# Side-chain replacements in a nanobody designed against NADH dehydrogenase

The target was NADH dehydrogenase from Cyperoideae.

Target sequence: MAWRGNLSKGIKELRFLFCQTSPASSQTRDFVIKNYADLKTKNPKLPILIRECSGVEPQIWARYDMGVERCVRLDGLTAEQINAKLEEMAKAG

Starting nanobody, numbered sequentially along the chain: QVQLVESGGGLVQAGGSLRLSCAASGFTFPIDYMAWYRQAPGKEREWVAAILVASGYTKYADSVKGRFTISRDNAKNTVYLQMNSLKPEDTAVYYCYVISDGGYWGQGTQVTVSA

Here is the predicted structure of the unmutated complex.
């Protein structure tokens, strides 16, 4: 959890994409609803965008310096594994 | 000017019910997340329930699951917390929290549940 306060040191924008209703997005919806407030509170100036789109596969996009972007697919992951992926993305910048 | 106004708190006996409201005004960006937190004296503020505004997807803390219901009225930019089967351990200041362009907290409304 300490790494969450450091997201904005490397990441310039974070986007969560997932379907409102599909089972494939259920763990991502659960992760987002439980964790979005903490992430935003710890990184008040970091844009963290939620995109609930019909039929979209669950994924996180991070934008870094120099316009570099990375995508992590989240289908099949548990909420705990999604948290671990976000930590990896935070350290990659 | 952004404002969050909580109401509906008060004193109630154990087993009773209360309905909290939080009216949001002055936002120029869409609100995409609304939640309730609570803070008992001497304790850290804890998450109680949240709703994703677009889908209406909800989640609850284990301690309130089955007793509390979060809902929203998007036309009024208002989030509600229906609290049933109240227990003395539910005694706390309840805070509304919303996310749009940033995170915003209400001033809180006191809920006191007597034995």
């Amino acid at each position: 959890m300490a790494w969450r306060g450091n997201l904005s040191k490397g990441i310039k924008e974070l986007r969560f994409l997932f379907c409102q209703t599909s089972p494939a997005s259920s763990q991502t919806r659960d992760f987002v609803i439980k964790n979005y407030a903490d992430l935003k509170t710890k990184n008040p100036k970091l844009p963290i965008l939620i995109r609930e789109c019909s039929g979209v596969e669950p994924q996180i996009w991070a934008r870094y310096d120099m316009g570099v972007e990375r995508c992590v697919r989240l289908d099949g992951l548990t909420a705990e594994q999604i948290n671990a992926k976000l930590e990896e993305m935070a350290k990659a910048g | 000017q952004v404002q969050l106004v909580e109401s509906g708190g008060g004193l109630v006996q154990a087993g009773g019910s209360l309905r909290l409201s939080c009216a949001a005004s002055g936002f120029t960006f869409p609100i995409d997340y609304m939640a309730w937190y609570r803070q008992a004296p001497g304790k850290e503020r804890e998450w109680v329930a949240a709703i994703l505004v677009a889908s209406g997807y909800t989640k609850y803390a284990d301690s309130v699951k089955g007793r509390f219901t979060i809902s929203r009225d998007n036309a009024k930019n208002t989030v509600y917390l229906q609290m049933n089967s109240l227990k003395p351990e539910d005694t706390a200041v309840y805070y509304c929290y919303v996310i749009s362009d940033g995170g915003y907290w209400g001033q809180g409304t006191q809920v006191t549940v007597s034995a």

All structures and binding effects described here were predicted by computation, not measured.

## The CDR1 and CDR2 surface

The first variant was Y33S/G103R. In the starting design, binder Tyr33 (CDR1) lay against target Ile33, Tyr36 and Ala37 and hydrogen-bonded to the Ile33 backbone, while Gly103 (CDR3) only grazed target Lys40. One would expect this variant to bind far more weakly than the parent, meaning the best design so far. It could not be placed reliably on the target. Serine may have left a hydrophobic patch uncovered, or arginine may have been repelled by Lys40.

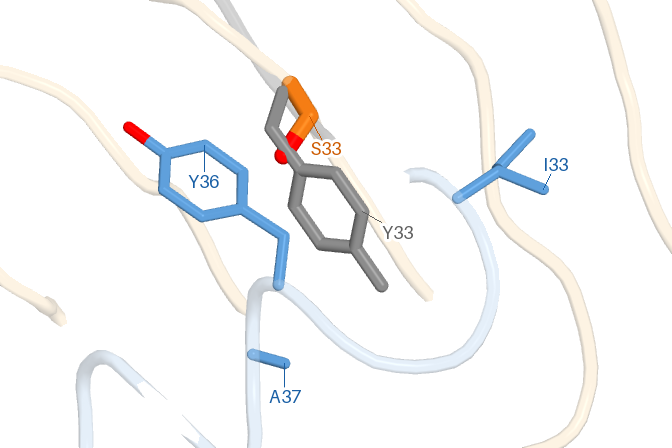
Y33S, laid onto the parent's pose near target Ile33, Tyr36 and Ala37, with the old side chain gray, the new one orange and target residues blue. Here and below, any dashes link polar atoms that lie close in one sampled model; the text counts only contacts that most of the models share.

Y57H replaced a CDR2 tyrosine that rested on target Arg29 and Ile33. According to the prediction, the variant bound worse than the parent, and its position was uncertain. The smaller, more polar histidine ring probably covered this helical surface less well.

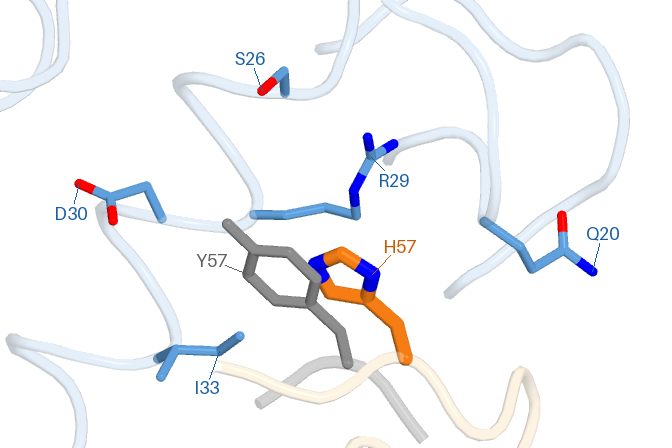
Y57H beside target Arg29, Asp30 and Ile33.

I51W/T58N changed two CDR2 residues that made only marginal contact with target Ile33. The pair rendered the modelled binder less sticky toward the target, with no dependable binding arrangement. Such faint contacts do not explain the loss, although a disturbed loop shape is possible.

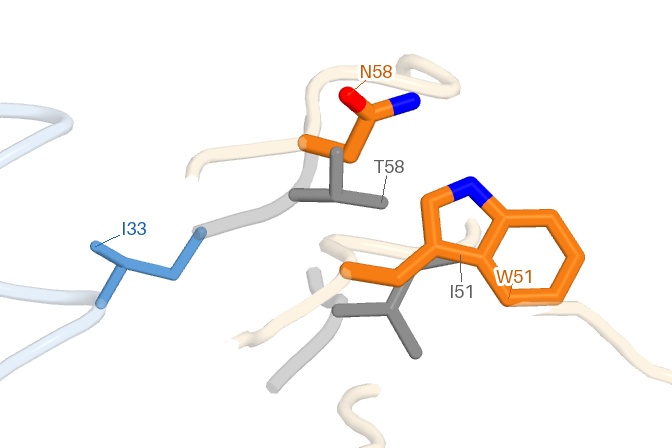
I51W/T58N near target Ile33.

Y33W/S55K altered binder Tyr33 again, along with Ser55 (CDR2), which touched target Gln20 and hydrogen-bonded to Glu52. This variant was expected to bind about as tightly as the parent, which was retained. Trp33 met target Phe18, Arg29, Val32 and Ile33 and hydrogen-bonded to Glu52, while Lys55 lay against Gln20 and bonded to it through the backbone. Binder Leu52 exchanged target Phe18 and Ile33 for Gln20, and binder Tyr57 lost Ile33, so gains and losses may have cancelled.

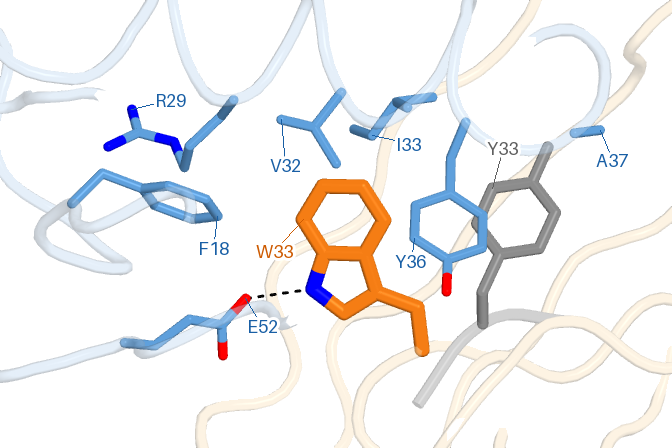
Y33W among target Phe18, Arg29, Val32, Ile33 and Glu52.

S55T added a methyl group to the binder serine that contacted target Gln20 and Glu52. The predicted binding was much worse than the parent's, and no trustworthy complex emerged. Since threonine keeps the hydroxyl, its branching next to the backbone may have been the difficulty.

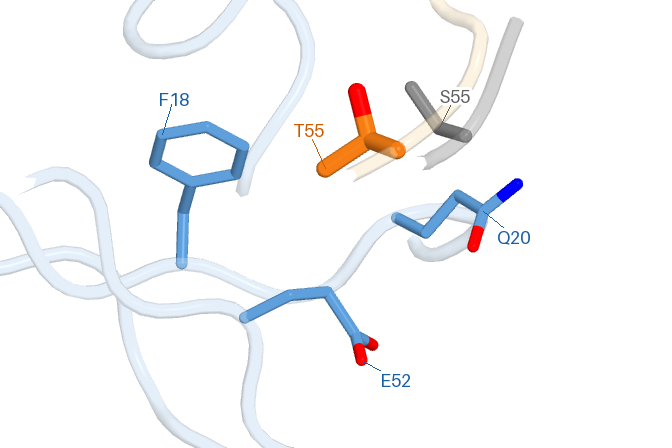
S55T beside target Phe18, Gln20 and Glu52.

S55H/Y57A replaced both that serine and the binder tyrosine lying on target Arg29 and Ile33. In the model, these replacements probably made the binder less sticky, and its placement was unresolved. Removing the aromatic ring was a plausible cost, but the histidine's share could not be separated.

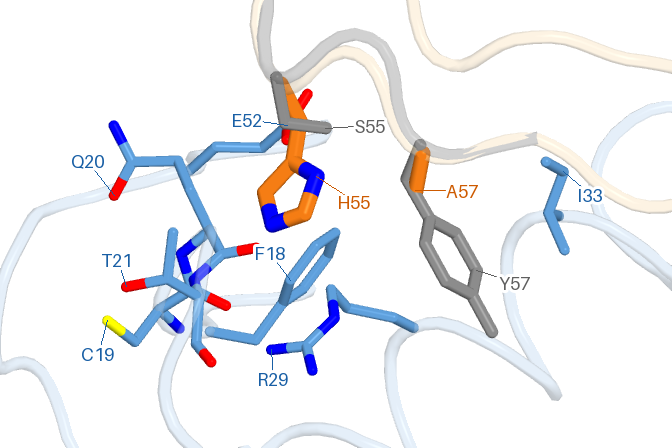
S55H/Y57A, laid onto the parent's pose near target Gln20, Arg29, Ile33 and Glu52.

L52V shortened a CDR2 leucine that contacted target Phe18, Ile33 and Glu52. One would expect far weaker binding than with the parent, and the variant found no convincing position. Valine probably lacked the reach to fill the space between the target's helix and strands.

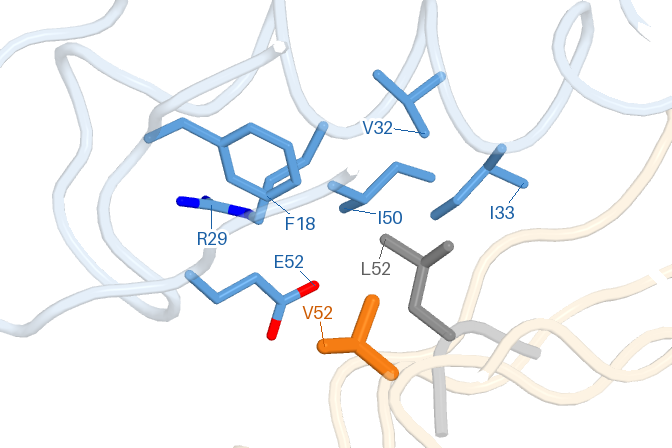
L52V facing target Phe18, Ile33 and Glu52.

L52R/S55T put a positive charge in place of the same leucine and again altered the serine beside target Gln20 and Glu52. According to the prediction, it bound worse than the parent, without a well-defined complex. S55T had been unfavorable alone, so the arginine's own effect remained unclear.

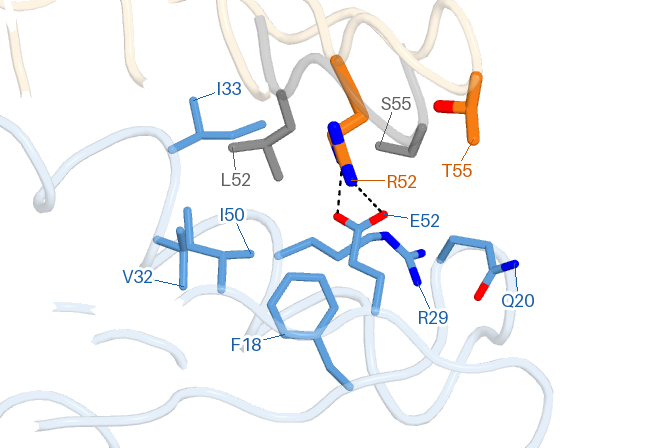
L52R/S55T near target Phe18, Gln20, Ile33 and Glu52.

## The surface around target Tyr36 and Ile33

I99K replaced a CDR3 isoleucine that lay against target Tyr36 and Lys40. It rendered the modelled binder stickier and became the new parent. Lys99 kept Tyr36 and reached target Ile50 instead of Lys40, while framework Trp105 gained a hydrogen bond to target Thr41. No salt bridge appeared, so the benefit may have come from lysine's flexible hydrocarbon stem or a small shift of the binder.

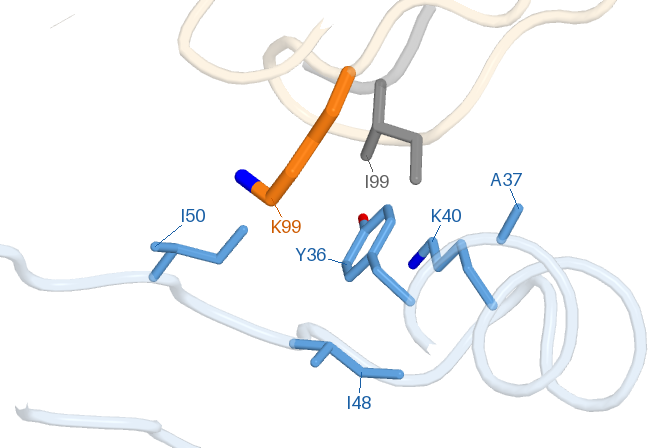
I99K near target Tyr36, Lys40 and Ile50.

D32I changed a CDR1 aspartate that, in this parent, only brushed target Ile50. The variant was expected to bind much more weakly than the parent and could not be positioned with confidence. The aspartate's minimal contact with the target did not account for so large a loss.

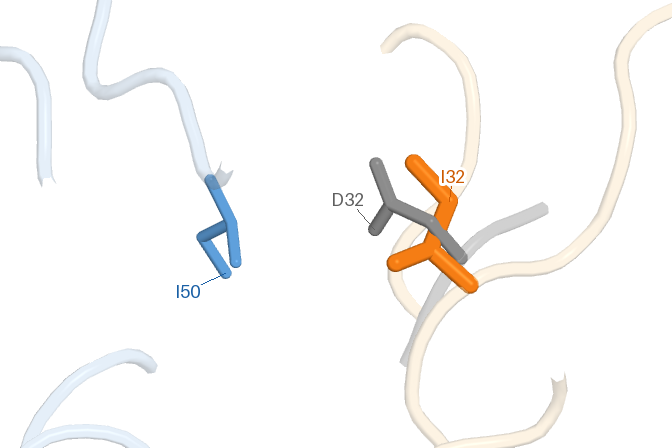
D32I beside target Ile50.

Y33I removed the binder tyrosine that covered target Ile33 and Tyr36 and bonded to the Ile33 backbone. The prediction showed about the same binding as the parent, and the replacement was not kept. The isoleucine touched target Ile33 and Ile50. Binder Ala54 lost target Glu52, Lys59 lost target Ile33, and Trp105 lost its bond to Thr41. Hydrophobic bulk apparently sufficed here without tyrosine's hydroxyl.

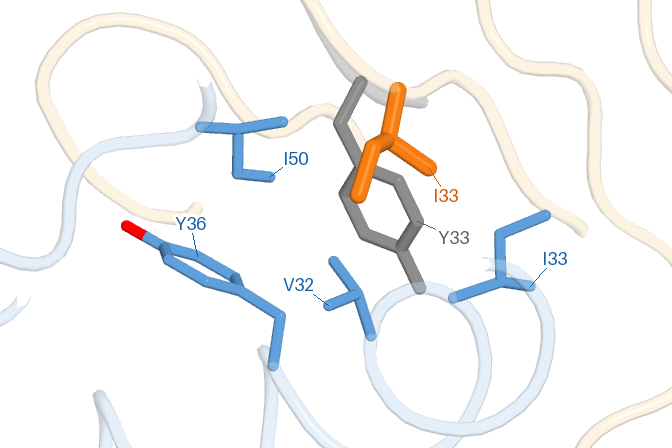
Y33I among target Ile33, Tyr36 and Ile50.

A50I/Y57K affected two CDR2 residues that touched target Ile33, of which Tyr57 also lay on target Arg29 and now hydrogen-bonded to Asp30. The pair left the modelled binder far less sticky, with no reliable placement. Isoleucine may have crowded a close contact, or lysine may have been a poor substitute for a ring beside the positive Arg29.

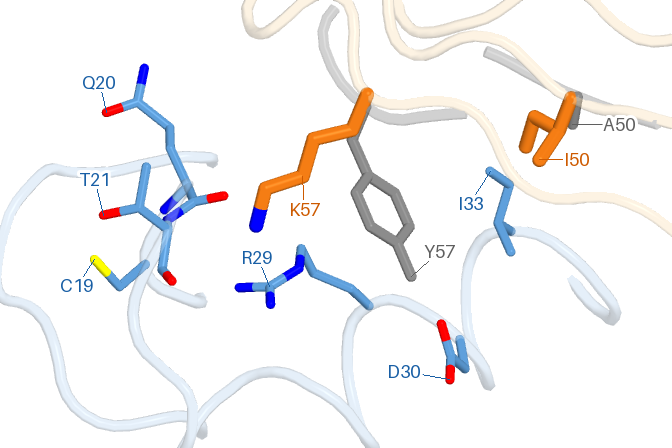
A50I/Y57K, laid onto the parent's pose near target Arg29, Asp30 and Ile33.

## The junction of the target's helix and strands

Y33I/L52Y/A54S combined removal of binder Tyr33, on target Ile33 and Tyr36, with changes to Leu52, on target Phe18 and Glu52, and Ala54, also on Glu52. One would expect it to bind more tightly than the parent, and all three replacements were carried forward. Binder Tyr52 spanned target Phe18, Arg29, Ile33 and Glu52 and hydrogen-bonded to the Arg29 backbone. Ser54 bonded to target Glu52, and the new isoleucine touched target Ile33. These gains seemed to outweigh Ser55's loss of target Gln20 and Glu52, Tyr57's loss of target Ile33, and the approach of binder Asp32 to the like-charged Glu52. As Y33I alone had changed little, the CDR2 pair probably mattered, though neither was isolated.

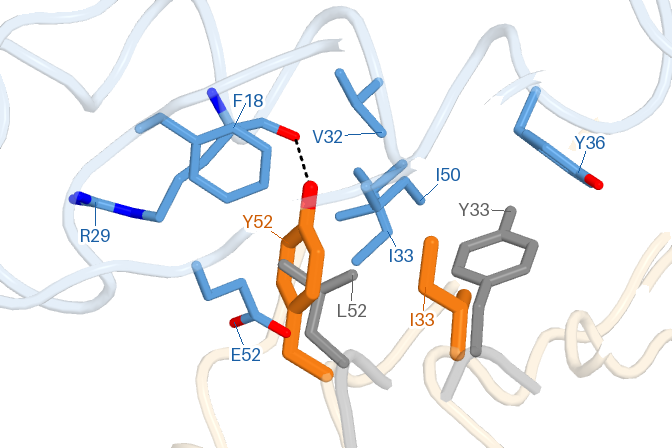
L52Y and Y33I among target Phe18, Arg29, Ile33 and Glu52.

D32I/K99I removed that aspartate near target Glu52 and restored isoleucine in place of binder Lys99, which touched target Tyr36 and Ile50. According to the prediction, the variant bound better than the parent, and it became the parent in turn. Binder Ile32 now lay against target Ile50 and Ile99 against Tyr36, while framework Trp47 took over from binder Ile33 in touching target Ile33. Relief of charge repulsion may explain why D32I was acceptable here after faring badly earlier, but the reversion at position 99 could also have contributed.

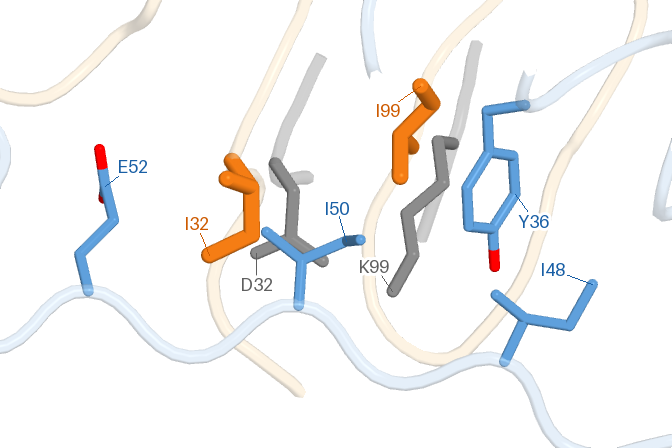
D32I/K99I near target Tyr36, Ile50 and Glu52.

D101I replaced a CDR3 aspartate at the fringe of target Tyr36, Ile48 and Leu49. It made the modelled binder neither appreciably more nor less sticky, and was not adopted. The isoleucine only skimmed the same residues, probably too distant for its hydrophobicity to help.

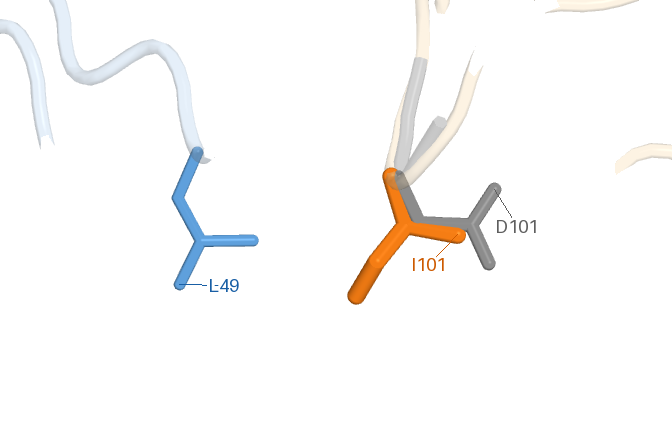
D101I near target Leu49.

Y52R replaced the binder tyrosine that lay across target Phe18, Arg29 and Ile33 and bonded to the Arg29 backbone. Far weaker binding than the parent's was expected. Arg52 formed a salt bridge with target Glu52, but lost Phe18, Ile33 and the backbone bond, and lay against the like-charged Arg29. The ion pair apparently could not repay these costs.

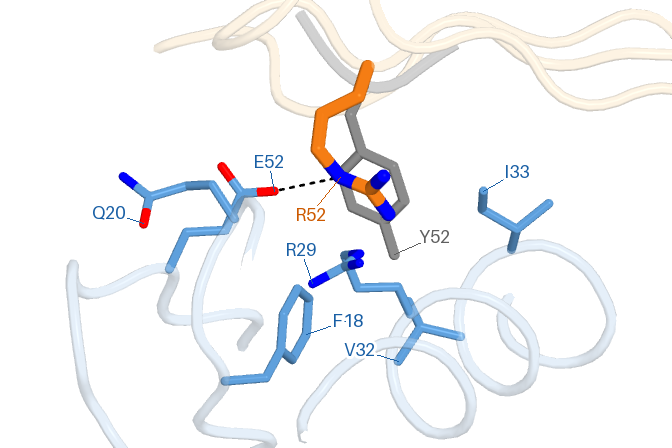
Y52R among target Phe18, Arg29, Ile33 and Glu52.

I32W/Y52K/G102R changed the same tyrosine, binder Ile32 on target Ile50, and Gly102 (CDR3), which grazed target Tyr36. The prediction placed its binding well below the parent's. Trp32 spread over target Phe18, Val32, Ile33, Ile50 and Glu52, hydrogen-bonding to the last. Lys52 made only a salt bridge to Glu52, and Arg102 remained peripheral. Binder Ile33 regained target Ile33, but Trp47 and Ala50 lost it, and Ser54 lost its bond to Glu52. Removing the tyrosine was a likely contributor, given Y52R.

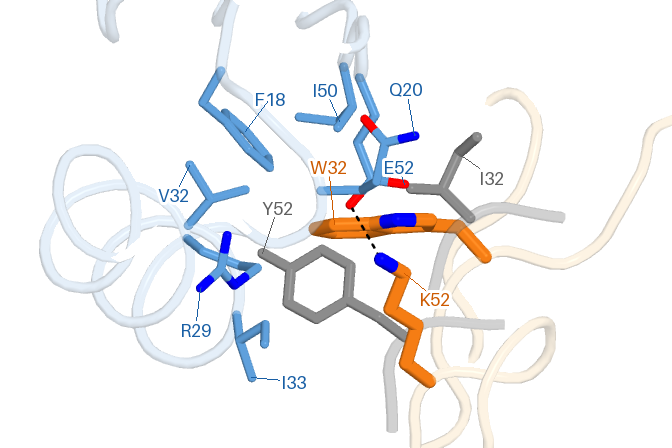
I32W and Y52K among target Phe18, Arg29, Ile33, Ile50 and Glu52.

## CDR3 and the rim of the interface

I99F/D101K altered the binder isoleucine on target Tyr36 and the aspartate loosely bordering Tyr36, Ile48 and Leu49. Together they rendered the modelled binder much less sticky than the parent. Phe99 still touched Tyr36, and Lys101 made no persistent contact. These small differences did not explain the size of the loss.

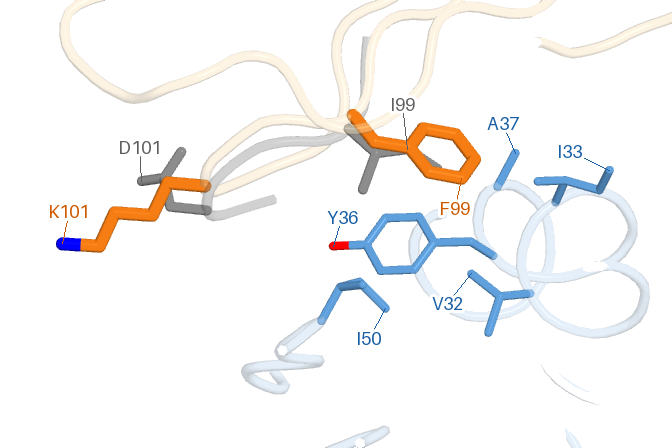
I99F/D101K near target Tyr36, Ala37 and Ile50.

I32T/S55D/I99R replaced binder residues resting on target Ile50, Gln20 and Tyr36, respectively. One would expect far weaker binding than with the parent, and no credible complex was obtained. Threonine offered less hydrophobic surface, aspartate may have been repelled by target Glu52, and arginine by target Lys40, but none could be singled out.

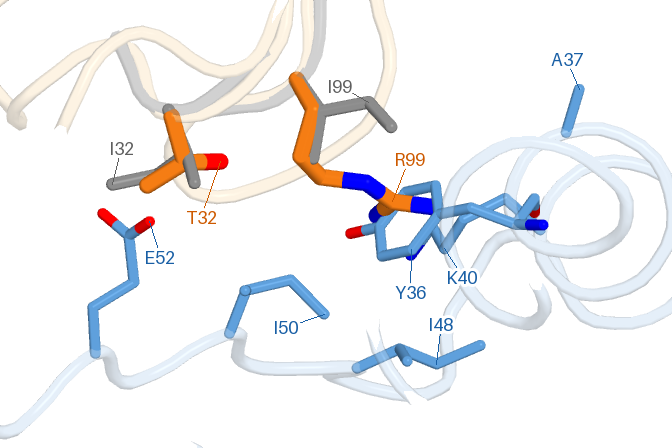
I32T and I99R, laid onto the parent's pose near target Tyr36, Lys40, Ile50 and Glu52.

## What the target favors

The best design carried D32I/Y33I/L52Y/A54S, with position 99 back at isoleucine. It was predicted to bind far better than the starting nanobody, through a confidently modelled interface.

Final sequence: QVQLVESGGGLVQAGGSLRLSCAASGFTFPIIIMAWYRQAPGKEREWVAAIYVSSGYTKYADSVKGRFTISRDNAKNTVYLQMNSLKPEDTAVYYCYVISDGGYWGQGTQVTVSA

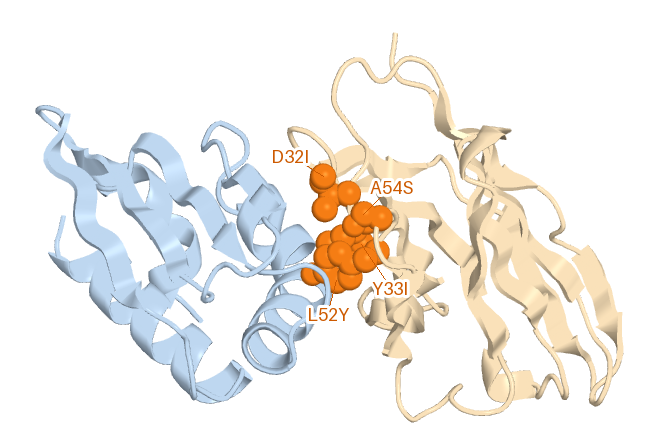
The final complex, with the target pale blue, the binder pale orange and side chains that differ from the start as orange spheres.

The predictions favored hydrophobic coverage of the target's helix and adjacent strands, supported by a few polar bonds. In CDR2, they favored tyrosine at position 52, across target Phe18, Arg29 and Ile33, and another at 57, on Arg29 and bonded to Asp30. Small serines suited positions 54 and 55, beside target Glu52 and Gln20. Binder Ala50 and Trp47 covered target Ile33, Lys59 paired with target Asp30, and binder Tyr37, Tyr97 and Trp105 surrounded target Ala37.

Binder position 33 accepted several bulky hydrophobic side chains. Position 99 accepted isoleucine or lysine against target Tyr36, depending on the background. Isoleucine at 32, against target Ile50, was favored only alongside the remodelled CDR1 and CDR2 and Ile99.

The predictions argued against valine or a positive charge at binder position 52, even one that reached target Glu52, and against threonine at 55 or loss of the tyrosine at 57. Added hydrophobicity at the peripheral position 101 brought no computed benefit.